The surface this binder covers is built mostly from helices. It runs from a hydrophobic patch near the target's N-terminus, past a short polar loop, across a helix bearing aliphatic and acidic side chains, to a histidine and a phenylalanine near the C-terminus. The target is a helix-turn-helix transcriptional regulator from Bacteroides, and the binder is a 113-residue nanobody.

Target sequence: MDWNFISTVKRHVENNIDNQSFNVETLCSLMGMSRTSFYNKLKSLTDQAPADYIRLIRLEYAIRLLKEGEHNITEISEMTGFNDARYFRQVFKKHFNVSPSQYGKKIREHR

Starting nanobody: QVQLVESGGGLVQPGRSLRLSCAASGYNISLVAMAWYRQAPGKQRELVASIGVSGRTNYADSVKGRFTISRDNGKNTVYLQMNSLKPEDTAVYYCNVFGFDYWGQGTQVTVSS

This is the structural model for those sequences.
């Protein structure tokens, strides 16, 4: 079942979560696949380009760090492989409809 | 906070139809693939259907031709149209952001003669 493919992708990205040099080429190499084969399979399962999917996994990891409450937003962006905290905030808000700091505040208020 | 809320389950006779809904809040589902899973008593949760960002769909063999997954991004909602229901479709149905740990609480579907 191709769902093992998705979990393997997630594992590779998370094992390299803070590696800013980690990219689609690195991921394809870890998967043992050509770039074309990887693109086609990921697109067929998720309808996502690989760079976009890596970004989604990084955002999910960032949520876990926000729940911990031990790091500021700049630190979290670096710890999750984003090169630019401003870009991290923009992408995060696009997905979650609130800023990372506001999301962290809401989590702590529900404790 | 991400919430997924399923609805539309119930008790129906074999051969009938149900339409499940999954309303999402706190997350923009237009940017990701979404999925329906189901879990029968004593069994592992299994994937039923998924729908990608552009509307590409995938189905488990056991439901092909009977179930249809769709989405309405304007309502931030995913649907599962279930036709020609069989007793073996009895399960709790869960909405999920595909590949990620965002789950609803589930809605019960019972198909019984």
């Amino acid at each position: 079942m191709d769902w093992n493919f998705i979990s393997t992708v997630k594992r590779h990205v998370e094992n390299n979560i803070d590696n800013q040099s980690f990219n689609v080429e690195t991921l394809c190499s870890l998967m043992g696949m050509s770039r074309t084969s990887f693109y086609n399979k990921l697109k067929s399962l998720t309808d996502q380009a690989p760079a976009d999917y890596i970004r989604l996994i990084r955002l999910e990891y960032a949520i876990r760090l926000l729940k911990e409450g031990e790091h500021n937003i700049t630190e979290i962006s670096e710890m999750t492989g984003f090169n630019d905290a401003r870009y991290f905030r923009q992408v995060f808000k696009k997905h979650f409809n609130v800023s990372p700091s506001q999301y962290g505040k809401k989590i702590r208020e529900h404790r | 906070q991400v919430q997924l809320v399923e609805s539309g389950g119930g008790l129906v006779q074999p051969g009938r139809s149900l339409r499940l809904s999954c309303a999402a809040s706190g997350y923009n589902i237009s940017l990701v693939a979404m999925a329906w899973y189901r879990q029968a008593p004593g069994k592992q949760r299994e994937l039923v259907a998924s729908i990608g960002v552009s509307g590409r769909t995938n189905y488990a063999d056991s439901v092909k031709g009977r179930f249809t997954i769709s989405r309405d991004n304007g309502k931030n909602t995913v649907y599962l149209q279930m036709n020609s229901l069989k007793p073996e479709d009895t399960a709790v149905y869960y909405c999920n952001v595909f590949g990620f740990d965002y789950w609803g609480q589930g809605t019960q579907v019972t198909v019984s003669s």

All structures and outcomes here come from computation, and none is confirmed by experiment. Residues are numbered sequentially along each chain, not by an antibody scheme. Each design mutates the template, the best binder so far, which at first is the starting nanobody.

The first design combines Tyr27→Gly, Gly55→Pro and Phe98→Asn. In CDR1, Tyr27 hydrogen-bonds to target His95 and lies against it and Phe96. Gly55 in CDR2 grazes target Asp47, and Phe98 in CDR3 rests on target Trp3. The variant is predicted to be a far worse binder than the template. It cannot be placed on the target with confidence, so the loss of two aromatic contacts is only a plausible cause.

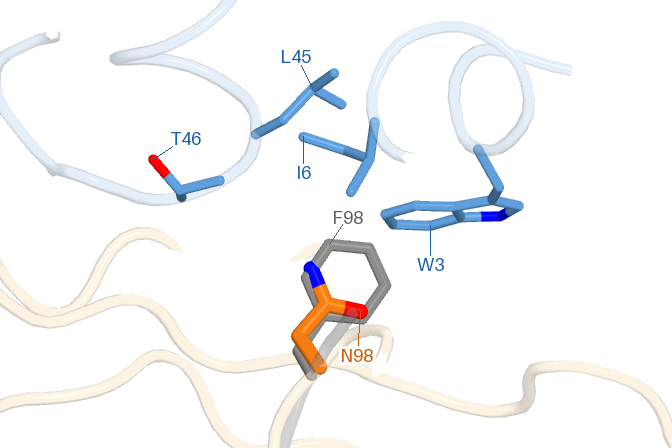
Phe98→Asn is laid onto the template's pose near target Trp3, Ile6, Leu45 and Thr46, with the old side chain gray, the new one orange and target residues blue. These views use one predicted model apiece and draw its polar contacts as dashes; some don't hold up in repeat predictions, and the text doesn't count them.

Phe100→Leu replaces a CDR3 ring that touches target Tyr53, Leu56, Ile57 and Glu60. With it introduced, predicted affinity rises sharply, and this design becomes the template. Leucine keeps the last three contacts. Binder Gly99 moves its backbone hydrogen bond from target Lys10 to Tyr53, Phe98 leaves target Trp3, and Tyr102 settles against target Glu60 and Phe96. The smaller side chain probably lets the whole loop seat better on the helix.

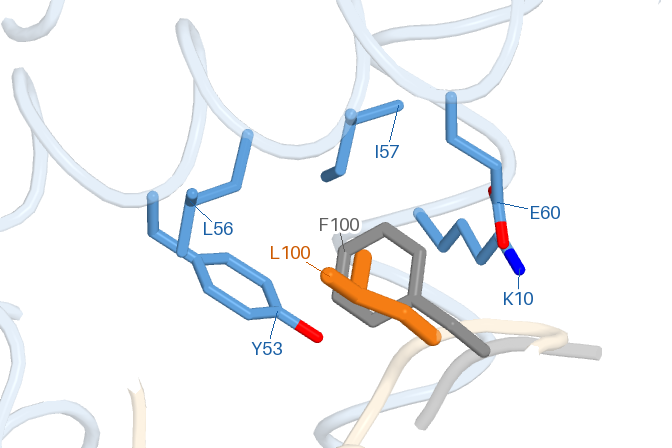
Phe100→Leu is shown with target Lys10, Tyr53, Leu56, Ile57 and Glu60.

Gly52→Asn adds a side chain where CDR2 only brushes target Asp47. The modelled effect on binding is detrimental. Asn52 presses against Asp47, but binder Ser54 loses a hydrogen bond to that residue, and Asn28 loses one to the backbone of target Lys94. The added bulk may disturb an existing polar fit.

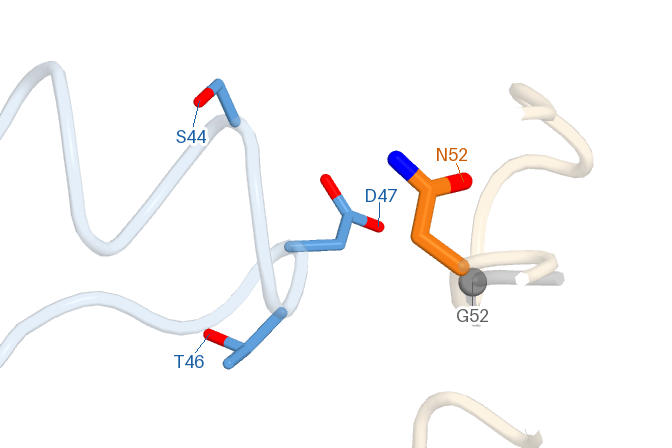
Gly52→Asn is shown with target Ser44, Thr46 and Asp47.

The next design pairs Phe98→Asn with Gly99→Leu. In the template, Phe98 lies on target Leu45 and Thr46, while Gly99 offers just its backbone bond to target Tyr53. The prediction flags a possible affinity gain, and both mutations are carried forward. Asn98 hydrogen-bonds to target Gln48, Tyr53 and the Thr46 backbone, and Leu99 reaches the hydrophobic patch of target Trp3, Ile6 and Leu45. The polar network, the newly covered patch or both could account for the gain.

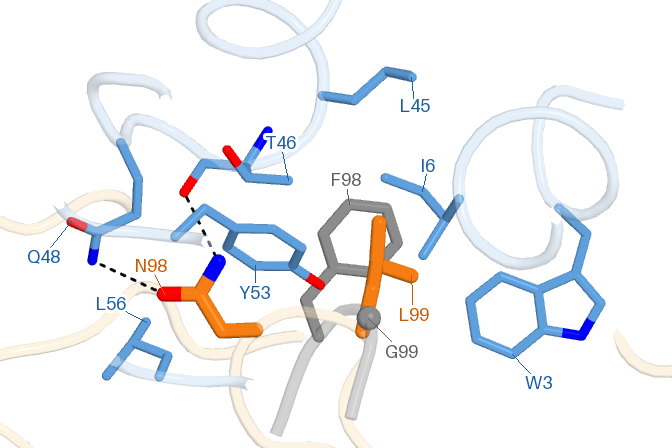
Gly99→Leu and Phe98→Asn are shown among target Trp3, Ile6, Leu45, Thr46, Gln48 and Tyr53.

Tyr27→Val, Leu99→Ala and Asp101→Gly come together. Tyr27 rests on target His95 and Phe96, and Leu99 covers the hydrophobic patch. Asp101 makes a backbone hydrogen bond to target Glu60, with the two negative charges close together. In the model, this variant looks like a much worse binder than the template. Val27 retains only target Phe96, Ala99 touches target Tyr53 instead of the patch, and Gly101 loses the Glu60 bond. Three contacts shrink at once, so none can be singled out.

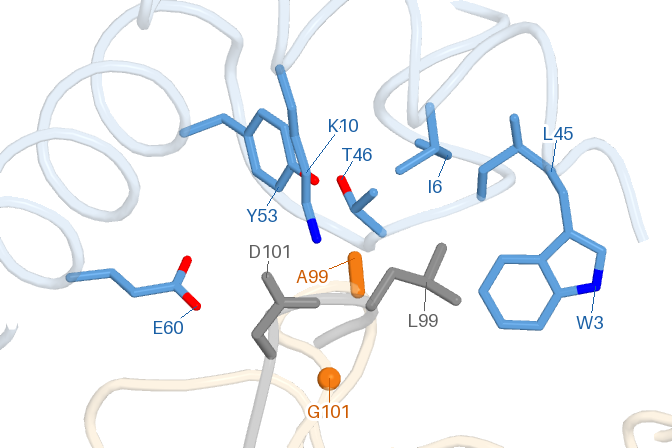
Leu99→Ala and Asp101→Gly are shown with target Trp3, Ile6, Lys10, Tyr53 and Glu60.

Now consider Asn28→Phe, Asp101→Arg and Tyr102→Glu. Asn28 hydrogen-bonds to the target backbone at Lys94 and His95, while Asp101 and Tyr102 both contact target Glu60. With these introduced, computed affinity falls steeply, and no reliable binding arrangement emerges. Although arginine might complement Glu60, the design puts a new acid at position 102 and removes the hydrogen-bonding amide at 28, either of which could outweigh that benefit.

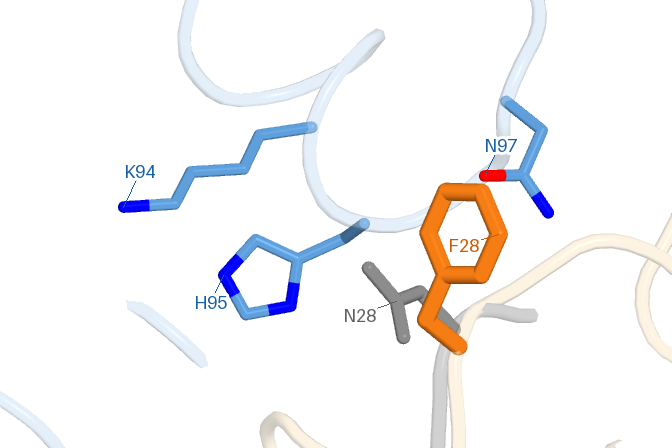
Asn28→Phe is superimposed on the template's pose beside target Lys94, His95 and Asn97.

Leu100→Tyr and Asp101→Tyr alter neighbors in CDR3. Leu100 sits against target Tyr53, Leu56 and Glu60, and the Asp101 backbone bonds to that glutamate. The predicted effect on binding is strongly detrimental. Tyr100 lies instead on target Trp3, Ile6 and Lys10, Tyr101 also meets Lys10, and binder Asn98 loses its bonds to target Gln48 and Tyr53. The two rings appear to pull this stretch of the loop from its seat.

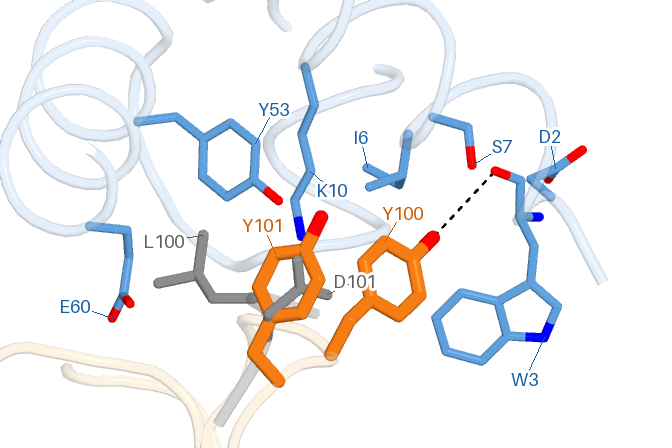
Leu100→Tyr and Asp101→Tyr are shown with target Trp3, Ile6, Lys10, Tyr53 and Glu60.

Another design joins Ala33→Val, Asn58→Lys and Asn98→Phe. Ala33 skims target residues Thr46 to Gln48, Asn58 hardly reaches target Ser44, and Asn98 holds its polar network with target Thr46, Gln48 and Tyr53. The variant is predicted to bind better than the template and replaces it. Val33 fits against target Asp47 and Gln48, Lys58 hydrogen-bonds to the backbone of target Ser44 and Leu45, and Phe98 touches target Met1 and Thr46. Lysine suits the exposed carbonyls at a helix end, though its share of the gain is not isolated. The Asn98 network seems replaceable.

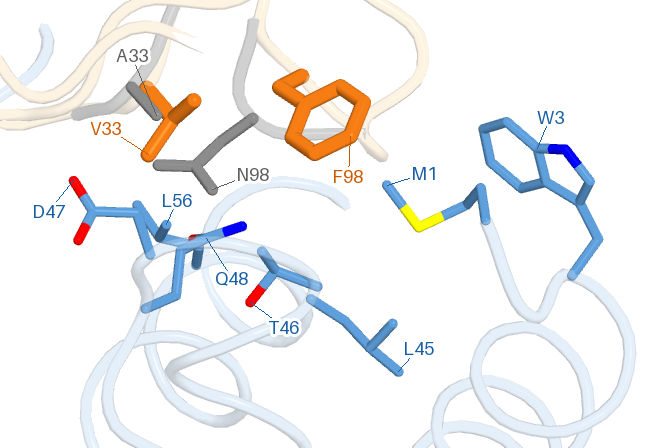
Asn98→Phe and Ala33→Val are shown with target Met1, Trp3, Thr46, Asp47 and Gln48.

Arg56→Ser and Leu99→Gly follow. Arg56 leans on target Asp47. Leu99 now contacts target Trp3, Ile6, Thr46 and Tyr53, with backbone bonds to target Lys10 and Tyr53. The computation flags a possible affinity loss. Ser56 makes no lasting contact, and Gly99 keeps only the bond to Tyr53, so reduced packing at either site could be responsible.

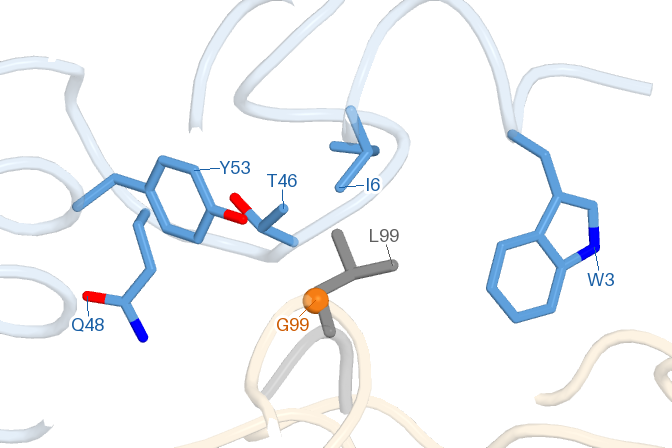
Leu99→Gly is shown with target Trp3, Ile6, Thr46, Gln48 and Tyr53.

Next come Gly26→Ser, Leu99→Met and Tyr102→Trp. Gly26 lightly touches target His95, Phe96 and Asn97, Leu99 occupies the hydrophobic patch, and Tyr102 spans target Glu60 and Phe96. With these in place, expected affinity drops greatly. Ser26 remains peripheral, Met99 loses target Trp3 and both backbone bonds, and Trp102 trades target Glu60 for Ile63. Both CDR3 replacements are still hydrophobic, which suggests that shape matters as well.

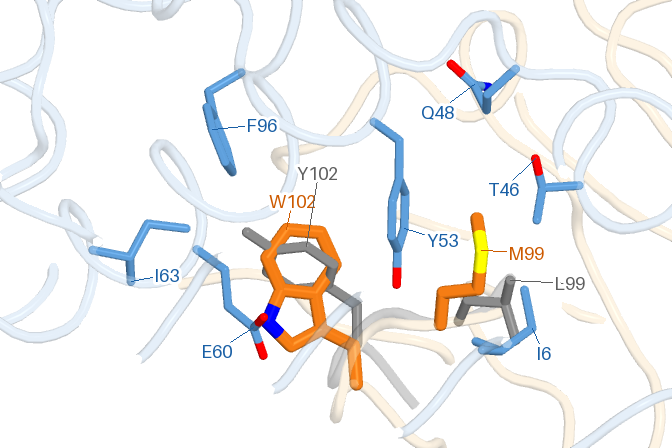
Leu99→Met and Tyr102→Trp are shown with target Ile6, Thr46, Tyr53, Glu60, Ile63 and Phe96.

Leu99→Gly is then made alone, at the residue touching target Trp3, Ile6, Thr46 and Tyr53. Its computed effect on binding is unfavorable. Only the backbone bond to Tyr53 survives, and the binder's framework Leu47 also comes off target Trp3. Uncovering the patch is the likely cost, and it could be enough to explain the earlier result with Arg56→Ser.

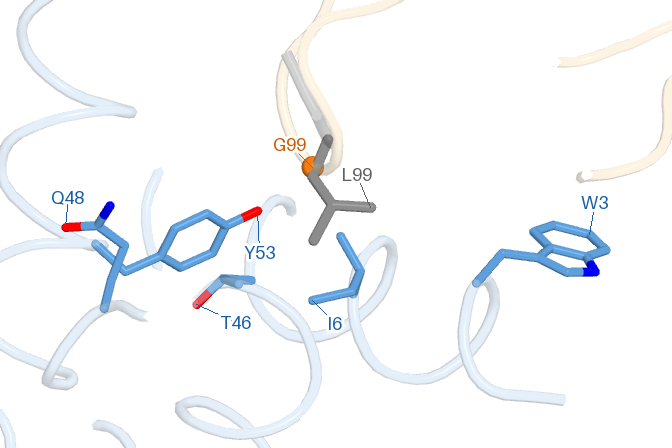
The single mutation Leu99→Gly is shown beside target Trp3, Ile6, Thr46 and Tyr53.

Leu99→Thr changes the same leucine, with the same contacts on the patch. The prediction flags a possible large loss of affinity. Thr99 touches target Ile6 and hydrogen-bonds to target Lys10 and Tyr53, but no longer reaches Trp3 or Thr46. A short, polar, β-branched residue may fit this surface poorly, although the contacts do not explain why it fares worse than glycine.

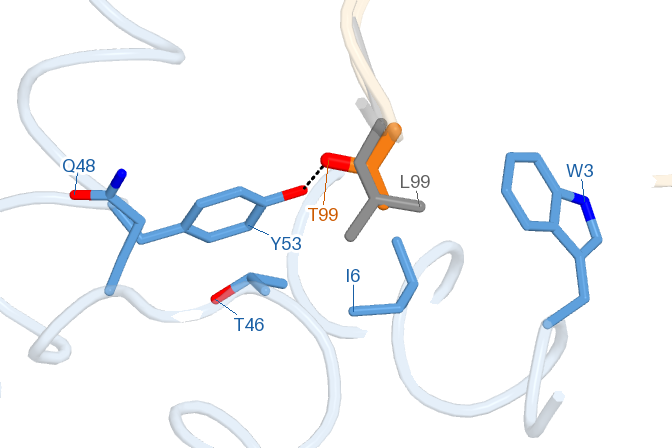
Leu99→Thr is shown with target Trp3, Ile6, Thr46, Gln48 and Tyr53.

Tyr102→Ala replaces the ring lying on target Glu60 and Phe96. The modelled variant looks like a far worse binder than the template. Ala102 has no stable contact with the target, and binder Val33 shifts from target Asp47 and Gln48 to Thr46. This single mutation points directly to the tyrosine, which probably helps by bridging two target helices.

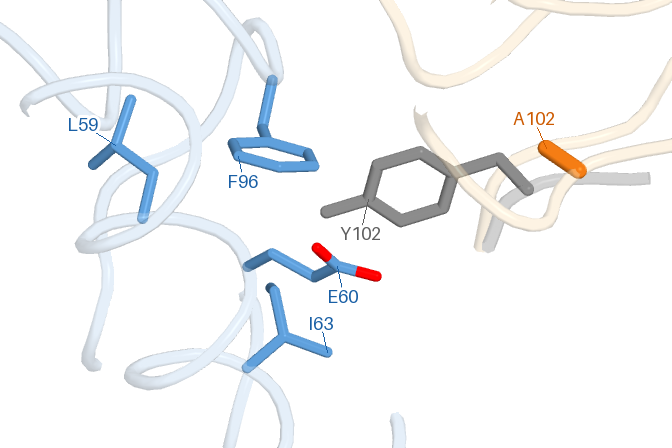
Tyr102→Ala is shown with target Leu59, Glu60, Ile63 and Phe96.

Leu31→Phe, Val33→Arg and Arg56→Ser change CDR1 and CDR2. Leu31 lies on target Lys94 and His95, Val33 on target Asp47 and Gln48, and Arg56 on that same aspartate. With the three introduced, predicted affinity falls sharply. Phe31 keeps the leucine's partners and adds a backbone bond to target Gln48, but Arg33 only grazes the target and Ser56 disengages. No salt bridge to Asp47 appears, and looser packing around that loop is a reasonable explanation.

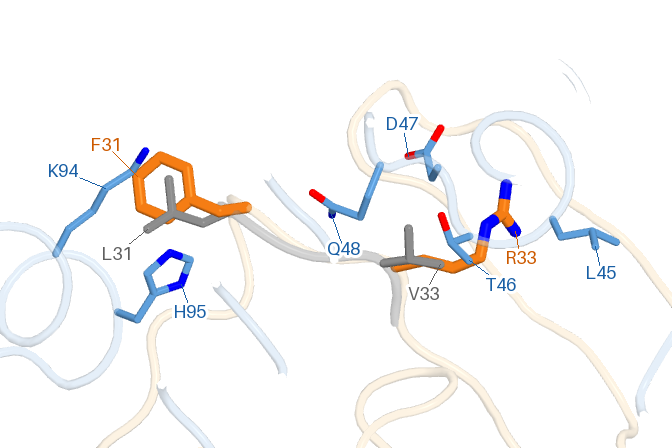
Leu31→Phe and Val33→Arg are shown with target Thr46, Asp47, Gln48, Lys94 and His95.

Lys58→Leu is paired with Leu100→Phe. Lys58 bonds to the backbone of target Ser44 and Leu45, and Leu100 nestles against target Leu56, Ile57 and Glu60. The expected effect on binding is severely detrimental. The Leu58 side chain cannot donate hydrogen bonds, Phe100 misses Ile57, and binder Leu99 slips off target Trp3. This agrees with the earlier preference for leucine at 100, though both mutations may contribute.

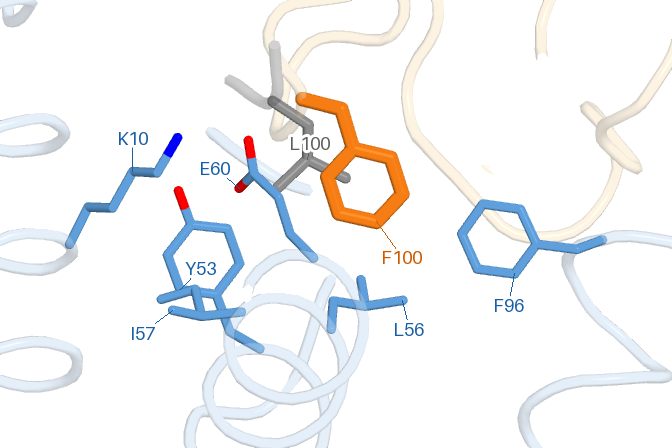
Leu100→Phe is shown with target Tyr53, Leu56, Ile57 and Glu60.

Leu99→Gly and Leu100→Phe restore the starting residues at two sites, one on the target's Trp3 patch and the other on its Leu56, Ile57 and Glu60. The model flags a possible major loss of affinity. Gly99 retains just a backbone bond to target Lys10, and Phe100 again lacks Ile57. Since the drop exceeds that of Leu99→Gly alone, phenylalanine appears to carry its own penalty.

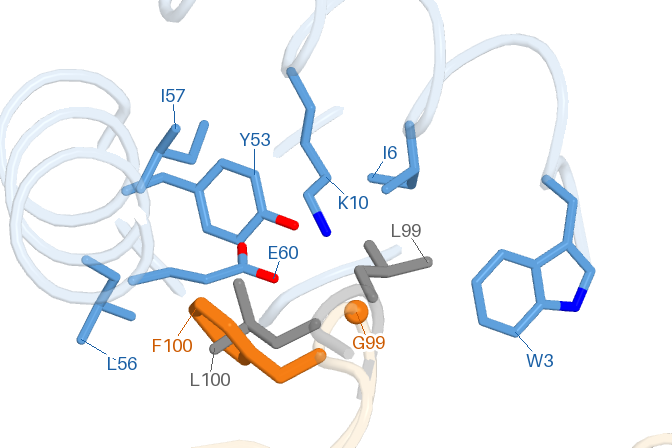
Leu99→Gly and Leu100→Phe are shown with target Trp3, Ile6, Lys10, Leu56, Ile57 and Glu60.

Tyr27→Ile, Gly52→Glu and Tyr102→Arg involve all three CDRs. Tyr27 contacts target His95 and Phe96, Gly52 is just within reach of target Asp47, and Tyr102 contacts target Glu60 and Phe96. The variant is predicted to bind far worse than the template. Its position on the target is too uncertain to read contacts from. Losing both rings around Phe96, or placing an acid beside Asp47, could be the cause.

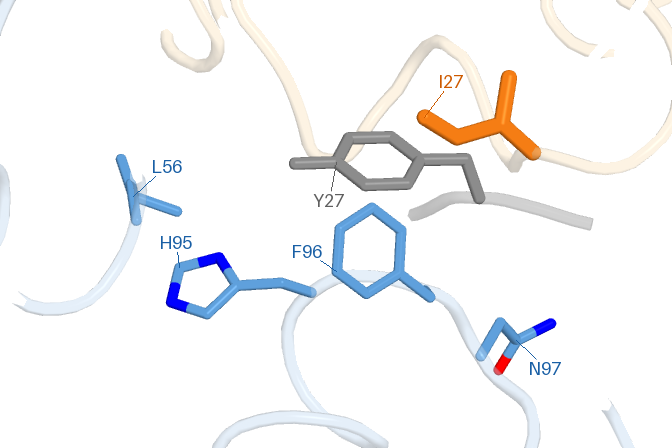
Tyr27→Ile is overlaid on the template's pose near target Leu56, His95, Phe96 and Asn97.

Gly26→Thr adds a side chain where CDR1 brushes target His95, Phe96 and Asn97. With it introduced, computed affinity holds about steady, and the template is retained. Thr26 meets target Tyr103, which also gains a backbone hydrogen bond from binder Val2. These contacts at the rim apparently add little.

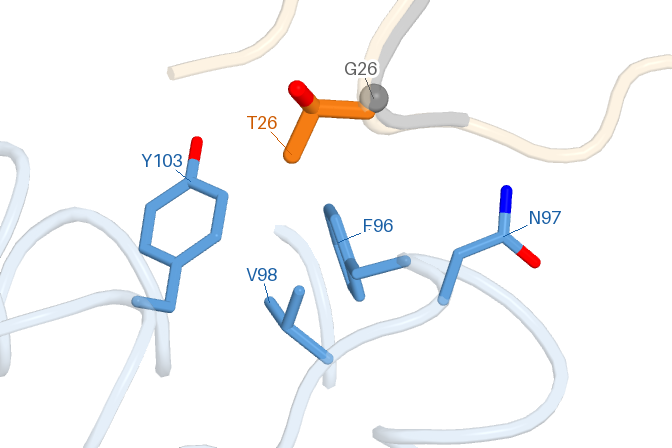
Gly26→Thr is shown with target Phe96, Asn97, Val98 and Tyr103.

The best design overall is the one that introduces Ala33→Val, Asn58→Lys and Asn98→Phe, and it is predicted to bind far better than the starting nanobody. Because position 98 returns to phenylalanine, its net mutations are Ala33→Val, Asn58→Lys, Gly99→Leu and Phe100→Leu.

Final nanobody: QVQLVESGGGLVQPGRSLRLSCAASGYNISLVVMAWYRQAPGKQRELVASIGVSGRTKYADSVKGRFTISRDNGKNTVYLQMNSLKPEDTAVYYCNVFLLDYWGQGTQVTVSS

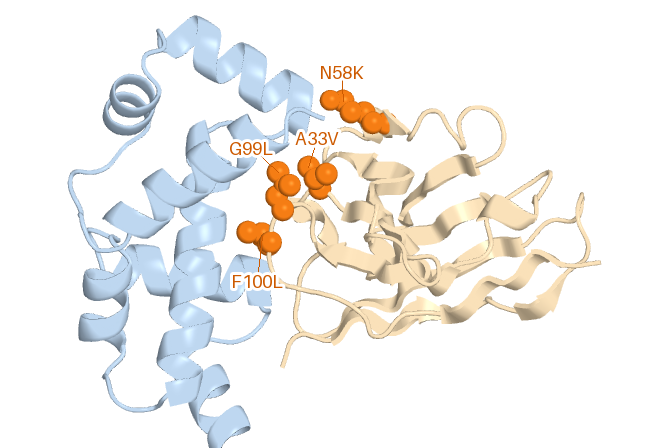
The whole final complex is shown with the target pale blue, the binder pale orange and the side chains that differ from the start as orange spheres.

Against this target, the predictions favor a closely fitted hydrophobic CDR3. The clearest evidence supports leucine at binder position 99 over target Trp3, Ile6, Thr46 and Tyr53, leucine at 100 against target Leu56, Ile57 and Glu60, and tyrosine at 102 across target Glu60 and Phe96. Position 98 appears in improved designs as either phenylalanine or asparagine.

With less certainty, because these positions change only in combinations, the predictions favor valine at 33 beside the target's Asp47 loop, lysine at 58 for the backbone of target Ser44 and Leu45, and keeping binder Tyr27 and Asn28 at target Lys94 to Phe96. They disfavor glycine or threonine at 99, aromatic rings at 100, removal of the ring at 102, and the larger side chains tried in place of Gly52. An extra contact at the edge, as at position 26, is tolerated but brings no predicted gain.